# A minibinder on the strands of a single-stranded DNA-binding protein

The surface this binder covered was a largely hydrophobic stretch of β-strands, with a helix along one side, a tail at the end and charged residues around the rim. It belonged to a single-stranded DNA-binding protein from the Chryseobacterium group.

Target: MSLRNKVTLIGHTGKEVEIFNYENGNKQATVSIATNDYYTKANGEKVEETQWHNLVAYGKTAEVMEKYMPKGKEIAIEGKLTYRSYDDKDGVKRMITEIRVEELVLLGSK

Starting binder: DEEEEEEEYDAALDAFLERVEQIIDEDDDDDDEAYLLLVMGADDAAELFAKAKNKKSFISKLERLRRSPKLSKRVRRAISLLITVFKQLLQ

The two are predicted to dock like this:
């Protein structure tokens, strides 16, 4: 893993993994992951911040995600930050930030 | 008693690691079994780790395993990620 582009996240999946199978036999898996940060404001108030991240994986990693990663699963991942464009259903070009998963472990309850 | 119970969790963690090591030694060309045990066993191992007595010793054993020349790149990275998770759990 290159230190030039390295992301580590620990969090919970937000939905069932979506799978796309290419004609050449390649498999893509996508899912969102929620990460929570906790901090205390100067006035003593405790705050929880939740952020959502888009995960994408290919090949063996995608197979593991499809078979073993249900909605709400706690996971740890290591990957890299990527950006891509797509046309939405109205034809508007959108940019999405994705983390390409290179390694994962399954945590928490099954 | 409570100390005896913690020793059982330590033993179960050691058994998990020994199973990983055994698979690595037996597997010549295919690291899928060791990789899947690490990925799939992480939740059970993390639960055991939270209840174990000798947490730092287990992390040291994982770090020693990570340095083994027998590991594929994928297995080594999975072990590295596990070590990161377990160090976070010490917090």
């Amino acid at each position: 893993m290159s230190l030039r582009n390295k992301v580590t996240l620990i969090g919970h999946t937000g939905k069932e993994v979506e799978i796309f199978n290419y004609e050449n036999g390649n498999k893509q898996a996508t899912v969102s992951i929620a990460t929570n940060d906790y901090y205390t404001k100067a006035n003593g108030e405790k705050v929880e911040e939740t952020q959502w991240h888009n995960l994408v994986a290919y090949g063996k990693t995608a197979e593991v995600m499809e078979k073993y990663m249900p909605k709400g699963k706690e996971i740890a991942i290591e990957g890299k930050l990527t950006y891509r464009s797509y046309d939405d259903k109205d034809g508007v070009k959108r940019m999405i930030t994705e983390i390409r998963v290179e390694e994962l472990v399954l945590l928490g309850s099954k | 008693d409570e100390e005896e119970e913690e020793e059982e969790y330590d033993a179960a963690l050691d058994a998990f690691l020994e199973r990983v090591e055994q698979i690595i030694d037996e597997d010549d060309d295919d690291d899928d079994e060791a990789y899947l045990l690490l990925v799939m066993g992480a939740d059970d191992a993390a639960e055991l780790f939270a209840k174990a007595k000798n947490k730092k010793s287990f992390i040291s054993k994982l770090e020693r395993l990570r340095r083994s020349p027998k590991l594929s790149k994928r297995v080594r990275r999975a072990i590295s990620l596990l070590i990161t998770v377990f160090k976070q759990l010490l917090q």

Every structure and outcome here was computed, with effects judged from the predicted interface, and none was measured.

The 91-residue binder started with helix 2 running from the target's Lys60 to its tail, the backbones of Val39 and Asp43 hydrogen-bonded to the target's Leu106. From helix 4, Leu81 lay across the target's strands. Each trial modified the incumbent, the best design up to that point.

## Trial 1: D44Y

Against the starting design, D44Y was predicted to leave binding about the same. Asp44, on helix 2, only grazed the target's Lys110, and tyrosine found no lasting partner. Although the binder's Arg74 picked up the target's Lys60, the substitution was not kept.

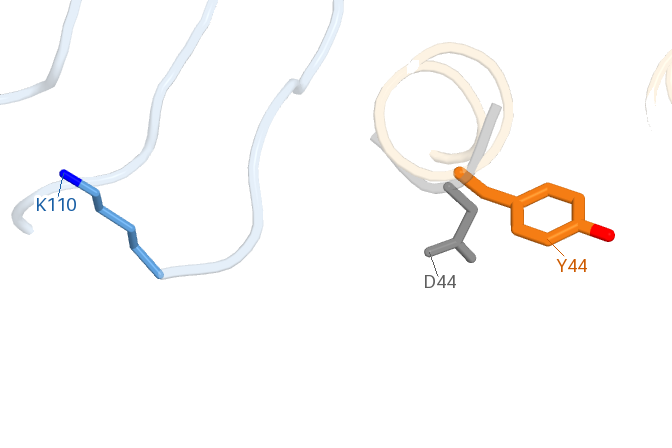
D44Y beside the target's Lys110, with the old side chain gray, the new one orange and target residues blue. Each close-up shows one of several predicted models, with close polar atoms joined by dashes; the discussion ignores those that don't recur across predictions.

## Trial 2: M40V

Next came M40V, which greatly helped predicted binding. Valine touched the target's Tyr68 and Leu106, just as methionine had, while the binder's Leu81 gained the target's Glu78. A short, branched side chain may have let helix 2 settle better than a long, flexible one, though the contacts hardly explained so large a gain. This became the incumbent.

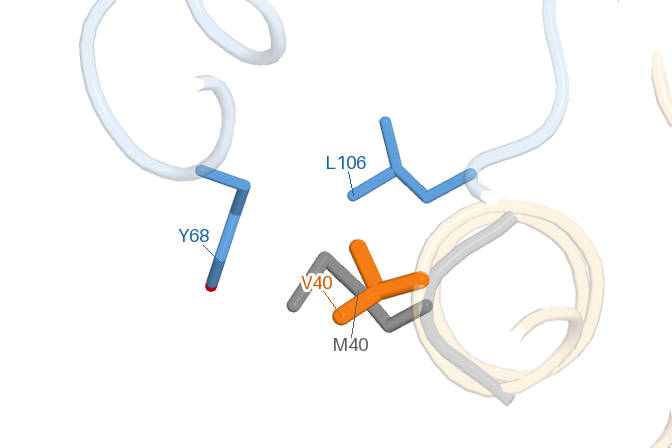
M40V with the target's Tyr68 and Leu106.

## Trial 3: D43Y

The D43Y variant performed worse than the incumbent in the prediction. Tyrosine kept the backbone hydrogen bond to the target's Leu106 and reached further along the tail, to Gly108 and Ser109, but gave up the salt bridge to the target's Lys73. That charge pairing was probably worth more than the added surface, and Asp43 stayed.

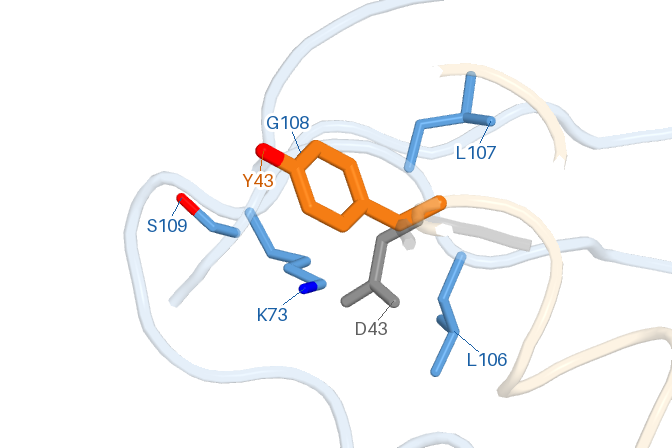
D43Y with the target's Lys73 and Leu106 through Ser109.

## Trial 4: A78T

A78T was predicted to make a better binder. On helix 4, alanine had simply rested against the target's Glu103, whereas threonine, with its hydroxyl, hydrogen-bonded to it. The binder's Tyr35 let go of that same glutamate, and Val40 lost the target's Leu106. The exchange was apparently worthwhile, and Thr78 was carried forward.

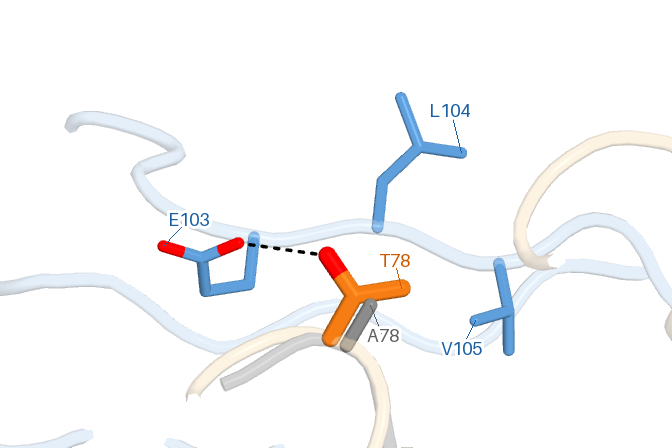
A78T with the target's Glu103, Leu104 and Val105.

## Trial 5: V85I

Then came V85I, which hurt predicted binding. Isoleucine kept valine's contact with the target's Leu107 and added Ala76, but the binder's Leu81 lost Ala76 in turn. The extra carbon may have crowded a well-placed neighbour on helix 4, so the incumbent stood.

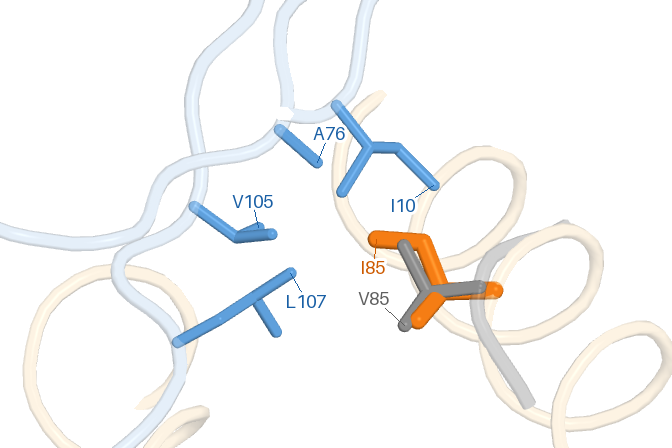
V85I with the target's Ile10, Ala76, Val105 and Leu107.

## Trial 6: R77Y

The R77Y variant was computed to be on par with the incumbent. Arg77, on helix 4, had leaned against the target's Met1 and Glu103. Tyrosine stayed against Glu103 and hydrogen-bonded to the Met1 backbone, seemingly an even trade. Arginine was retained.

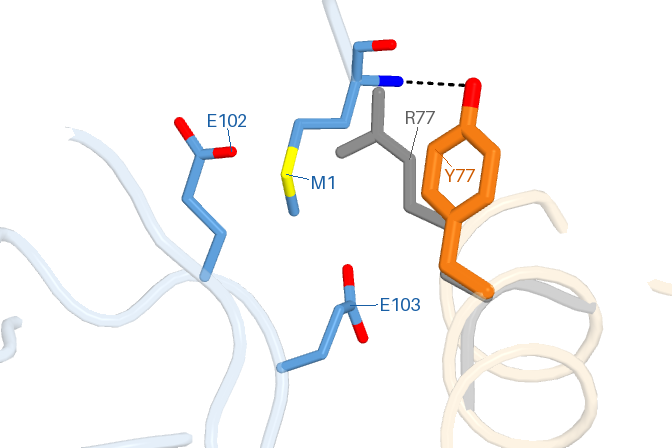
R77Y with the target's Met1, Glu102 and Glu103.

## Trial 7: V39Y

V39Y was predicted to leave a far poorer binder and was dropped. Valine had sat against the target's Leu104 while its backbone bonded to Leu106. Tyrosine touched the target's Val64, Leu104 and Leu106, but the backbone bond disappeared, and the binder's Ala42 and Asp43 lost the target's Val105 and Leu107, respectively. The ring probably wedged helix 2 away from the strand.

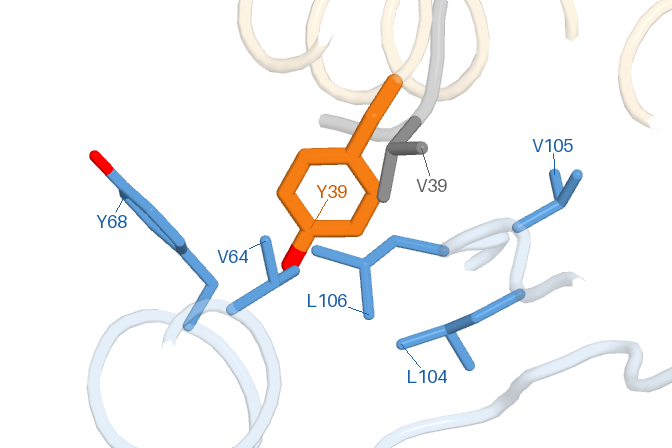
V39Y with the target's Val64, Tyr68 and Leu104 through Leu106.

## Trial 8: E47K

E47K made little difference to predicted binding. Glu47, further along helix 2, had no stable partner, and lysine merely brushed the target's tail from Gly108 to Lys110. Charge seemed unimportant this far out, and the substitution was not adopted.

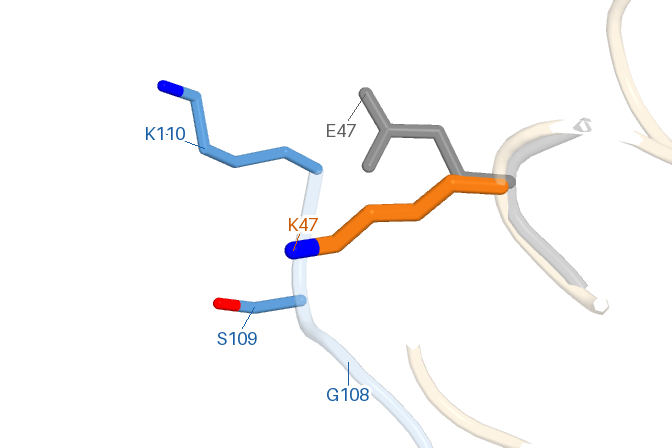
E47K near the target's Gly108, Ser109 and Lys110.

## Trial 9: E47N and L82V

The variant with E47N and L82V roughly matched the incumbent in the model. Asn47 stayed clear of the target, as glutamate had. On helix 4, shortening Leu82 to valine left only a faint touch on the target's Val105, suggesting that this contact could be loosened cheaply. Neither was kept.

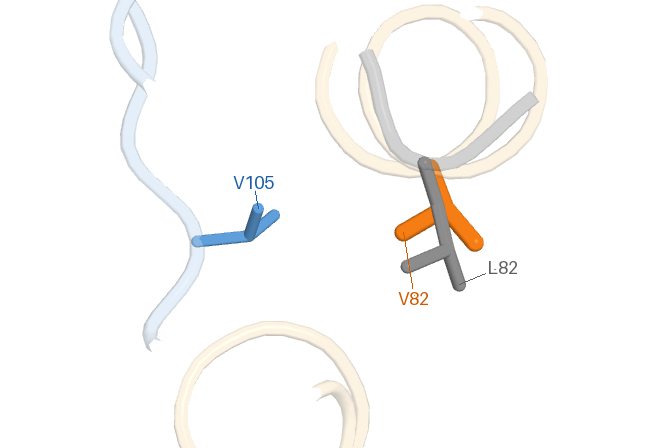
L82V with the target's Val105.

## Trial 10: V39I

Against the incumbent, V39I was predicted to give a poorer binder. Isoleucine preserved both the contact with the target's Leu104 and the backbone bond, and also pressed against Leu106. No lost contact explained the decline, but alongside the tyrosine result it suggested little room for anything larger than valine, which stayed.

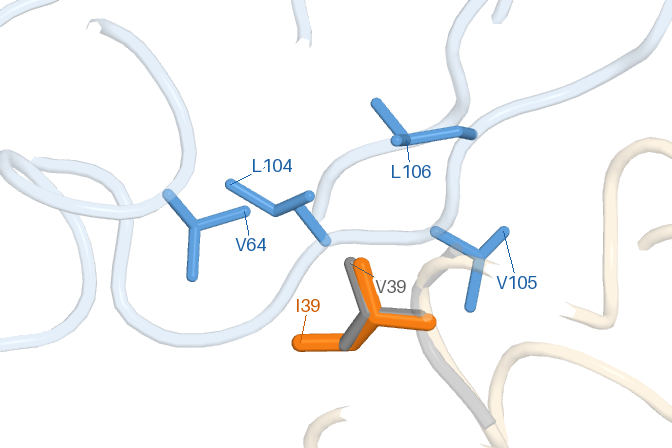
V39I with the target's Val64 and Leu104 through Leu106.

## Trial 11: D32S

D32S left predicted binding essentially unchanged. Asp32, on helix 2, formed a salt bridge with the target's Lys60, which serine only skimmed. Salt bridges at a rim often contribute little because water competes for both charges, and that may have applied here. The incumbent remained.

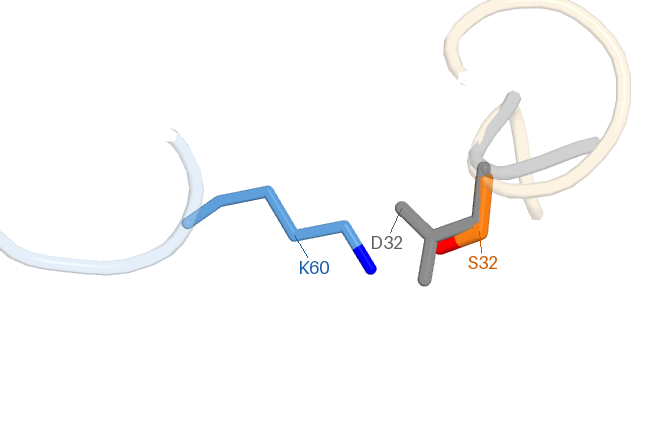
D32S with the target's Lys60.

## Trial 12: L36K and A46L

Combining L36K and A46L on helix 2 gave a far worse prediction than the incumbent. Leu36 had lightly touched the target's Val64 and Tyr68, and lysine lost even that. Leu46 made firmer contact with the target's Leu107 than alanine had. A charge beside a hydrophobic patch or crowding near the tail could have been responsible. Both were discarded.

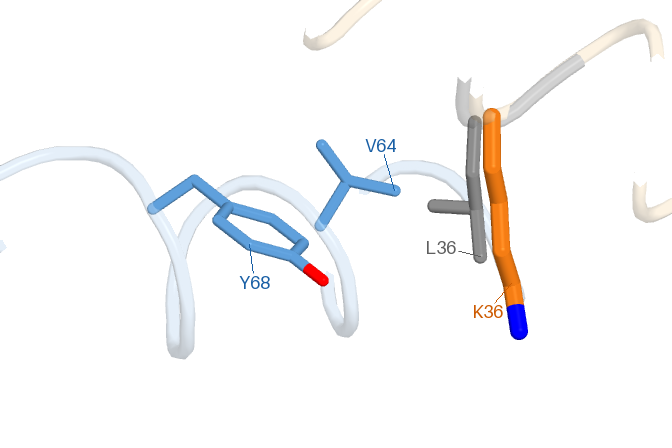
L36K near the target's Val64 and Tyr68.

## Trial 13: Y35A

Y35A was predicted to make a much poorer binder and was rejected. Tyr35 had lain against the target's Lys60, out of alanine's reach. Helix 2 gained some contacts around the target's Leu106 and Leu107, but lost the Asp32 salt bridge, the Val39 backbone bond and Ala42's contact with the target's Val105. The ring probably helped position the whole helix.

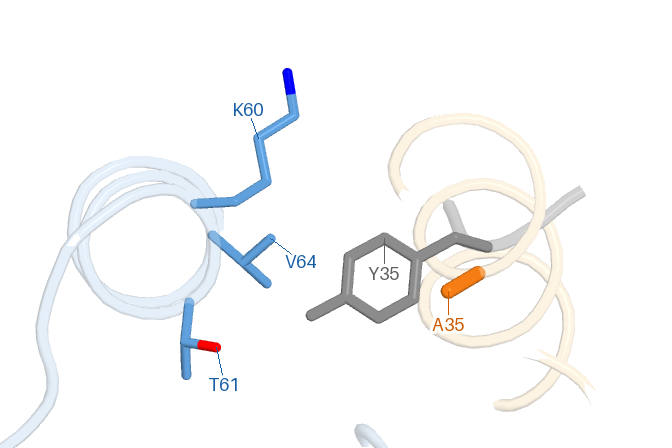
Y35A with the target's Lys60, Thr61 and Val64.

## Trial 14: R74Q and L81K

Together on helix 4, R74Q and L81K badly hurt predicted binding. Arg74 had touched the target's Lys60, and Leu81 had covered its Ala76, Ile77 and Glu103 through Val105. The variant could not be placed reliably, leaving no new contacts to read. Burying a lysine seemed the likelier problem, though it was not tested alone. Neither was carried forward.

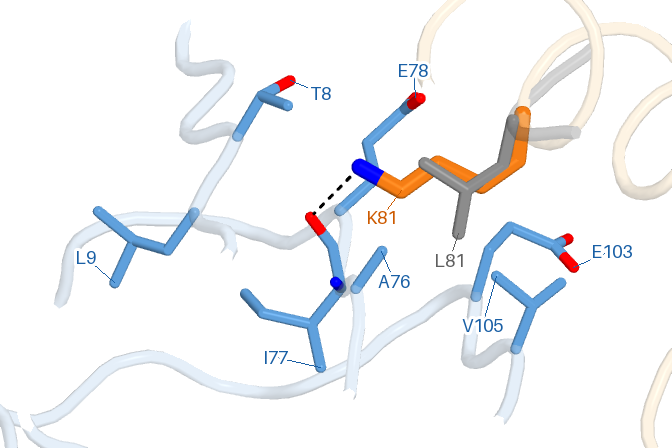
L81K with target residues including Ala76, Ile77, Glu78, Glu103 and Val105.

## Trial 15: L38T and L81T

The variant carrying L38T and L81T performed far below the incumbent in the prediction and was set aside. Its position on the target was again uncertain. Leu38, on helix 2, had only grazed the target's Val105, so suspicion fell on replacing the central Leu81 with a small, polar residue. However, Thr38 could also have disturbed the binder's fold.

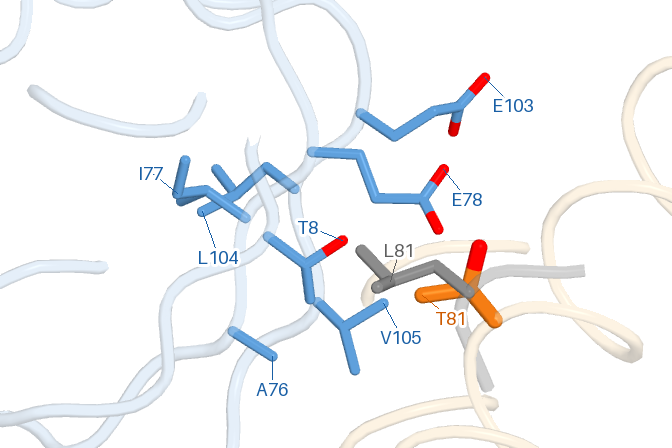
L81T with the target's Thr8, Ala76 through Glu78 and Glu103 through Val105.

## Trial 16: D43E and L81F

D43E with L81F was predicted to give a better binder. The longer Glu43 kept aspartate's salt bridge to the target's Lys73 and its backbone bond to Leu106, while adding a hydrogen bond to the Ser109 backbone. Phe81 covered leucine's patch plus the target's Glu78.

Elsewhere, the binder's Leu36, Val40 and Val85 gained the target's Lys60, Leu106 and Ala76, respectively, while Arg77 lost its close contact with the target's Glu103 and Thr78 its hydrogen bond. Either substitution might have driven the gain, and both entered the incumbent.

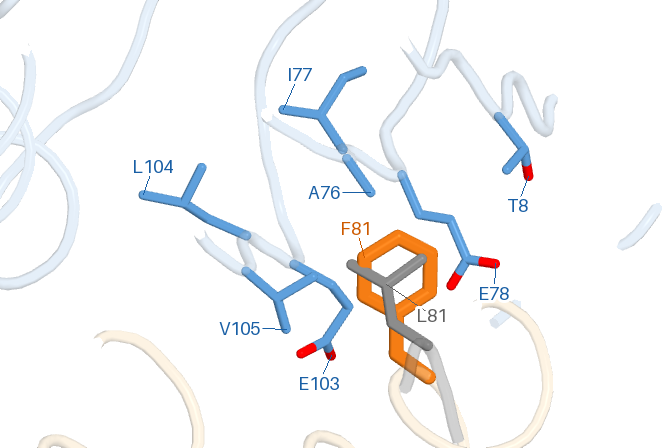
L81F with the target's Thr8, Ala76 through Glu78 and Glu103 through Val105.

## Trial 17: V39I and A50R

Pairing V39I with A50R hurt predicted binding. Ile39 made the same contacts as valine. Arg50 reached from a previously uninvolved spot on helix 2 to form a salt bridge with the target's Glu74, and the binder's Thr78 regained its hydrogen bond. Since isoleucine had already fared worse alone, it was the more plausible cause. Neither was kept.

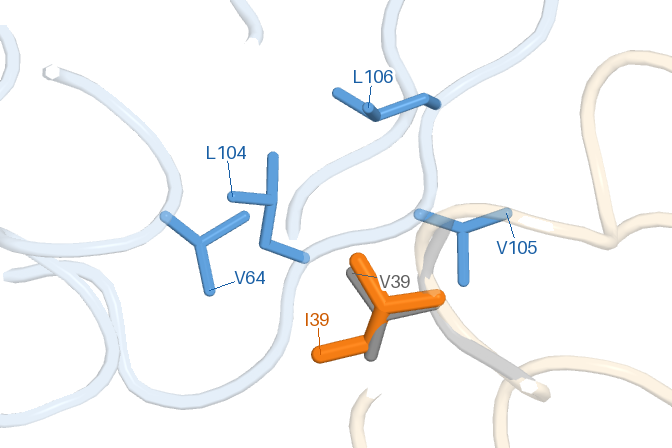
V39I with the target's Val64 and Leu104 through Leu106.

## Trial 18: E8L and F81L

The variant with E8L and F81L was computed to perform worse than the incumbent. Position 8, on helix 1, stayed away from the target. Leu81 touched the same residues as phenylalanine, but the binder's Val40 and Val85 lost the target's Leu106 and Ala76, even as Arg77 and Thr78 re-engaged its Glu103. This hinted that the ring seated the binder better, although E8L could have contributed. The incumbent held.

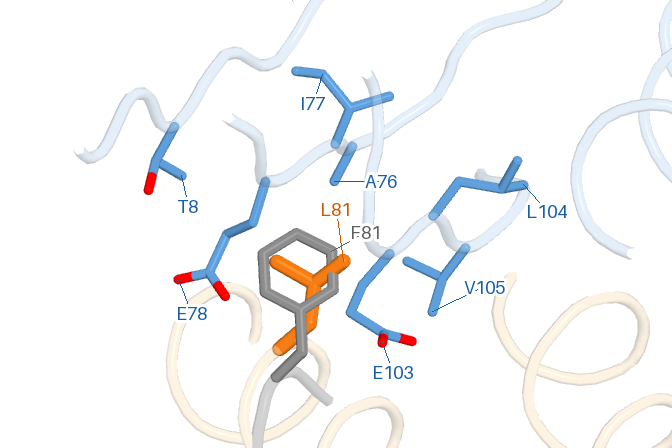
F81L with the target's Thr8, Ala76 through Glu78 and Glu103 through Val105.

## Trial 19: Y35D and L89A

Y35D with L89A was predicted to leave a far poorer binder. Position 89, on helix 4, did not engage the target either way. Asp35 lost tyrosine's contact with the target's Lys60 despite their opposite charges. The Asp32 salt bridge went too, as did Val39's contact with the target's Leu104 and Val40's with Leu106. As with alanine, the missing ring was the likely cause, and both substitutions were dropped.

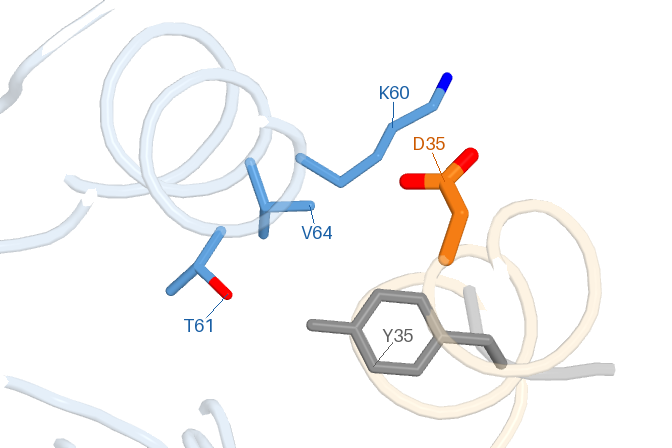
Y35D with the target's Lys60, Thr61 and Val64.

## The resulting design

The best design came from trial 16 and carried M40V, D43E, A78T and L81F. It was predicted to bind far better than the start, with a confidently modelled interface in which the binder's Arg77 also formed a salt bridge with the target's Glu103.

Final binder: DEEEEEEEYDAALDAFLERVEQIIDEDDDDDDEAYLLLVVGAEDAAELFAKAKNKKSFISKLERLRRSPKLSKRVRRTISFLITVFKQLLQ

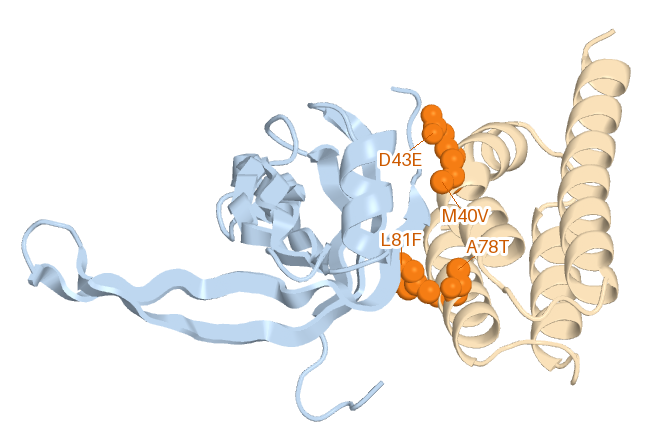
The final complex, with the target pale blue, the binder pale orange and side chains that differ from the start as orange spheres.

## What this target wanted

On helix 4, the predictions favored a large hydrophobic residue at binder position 81, over the target's Ala76, Ile77, Leu104 and Val105. The best design had phenylalanine there, and paired substitutions that made it charged or polar fared very badly. Nearby, valine was preferred to isoleucine at 85, and threonine to alanine at 78, although its hydrogen bond did not persist.

On helix 2, they favored tyrosine at 35 against the target's Lys60, compact valines at 39 and 40, and an acid at 43 facing the target's Lys73. Positions 39 and 43 also supplied the backbone bonds to the target's Leu106.

The changes to avoid were extra bulk at 39, loss of the ring at 35 and loss of the charge at 43. The substitutions tried at binder positions 32, 44, 47, 77 and 82 made little predicted difference. Overall, the models favored a close fit along the target's strands over simply touching more of its surface.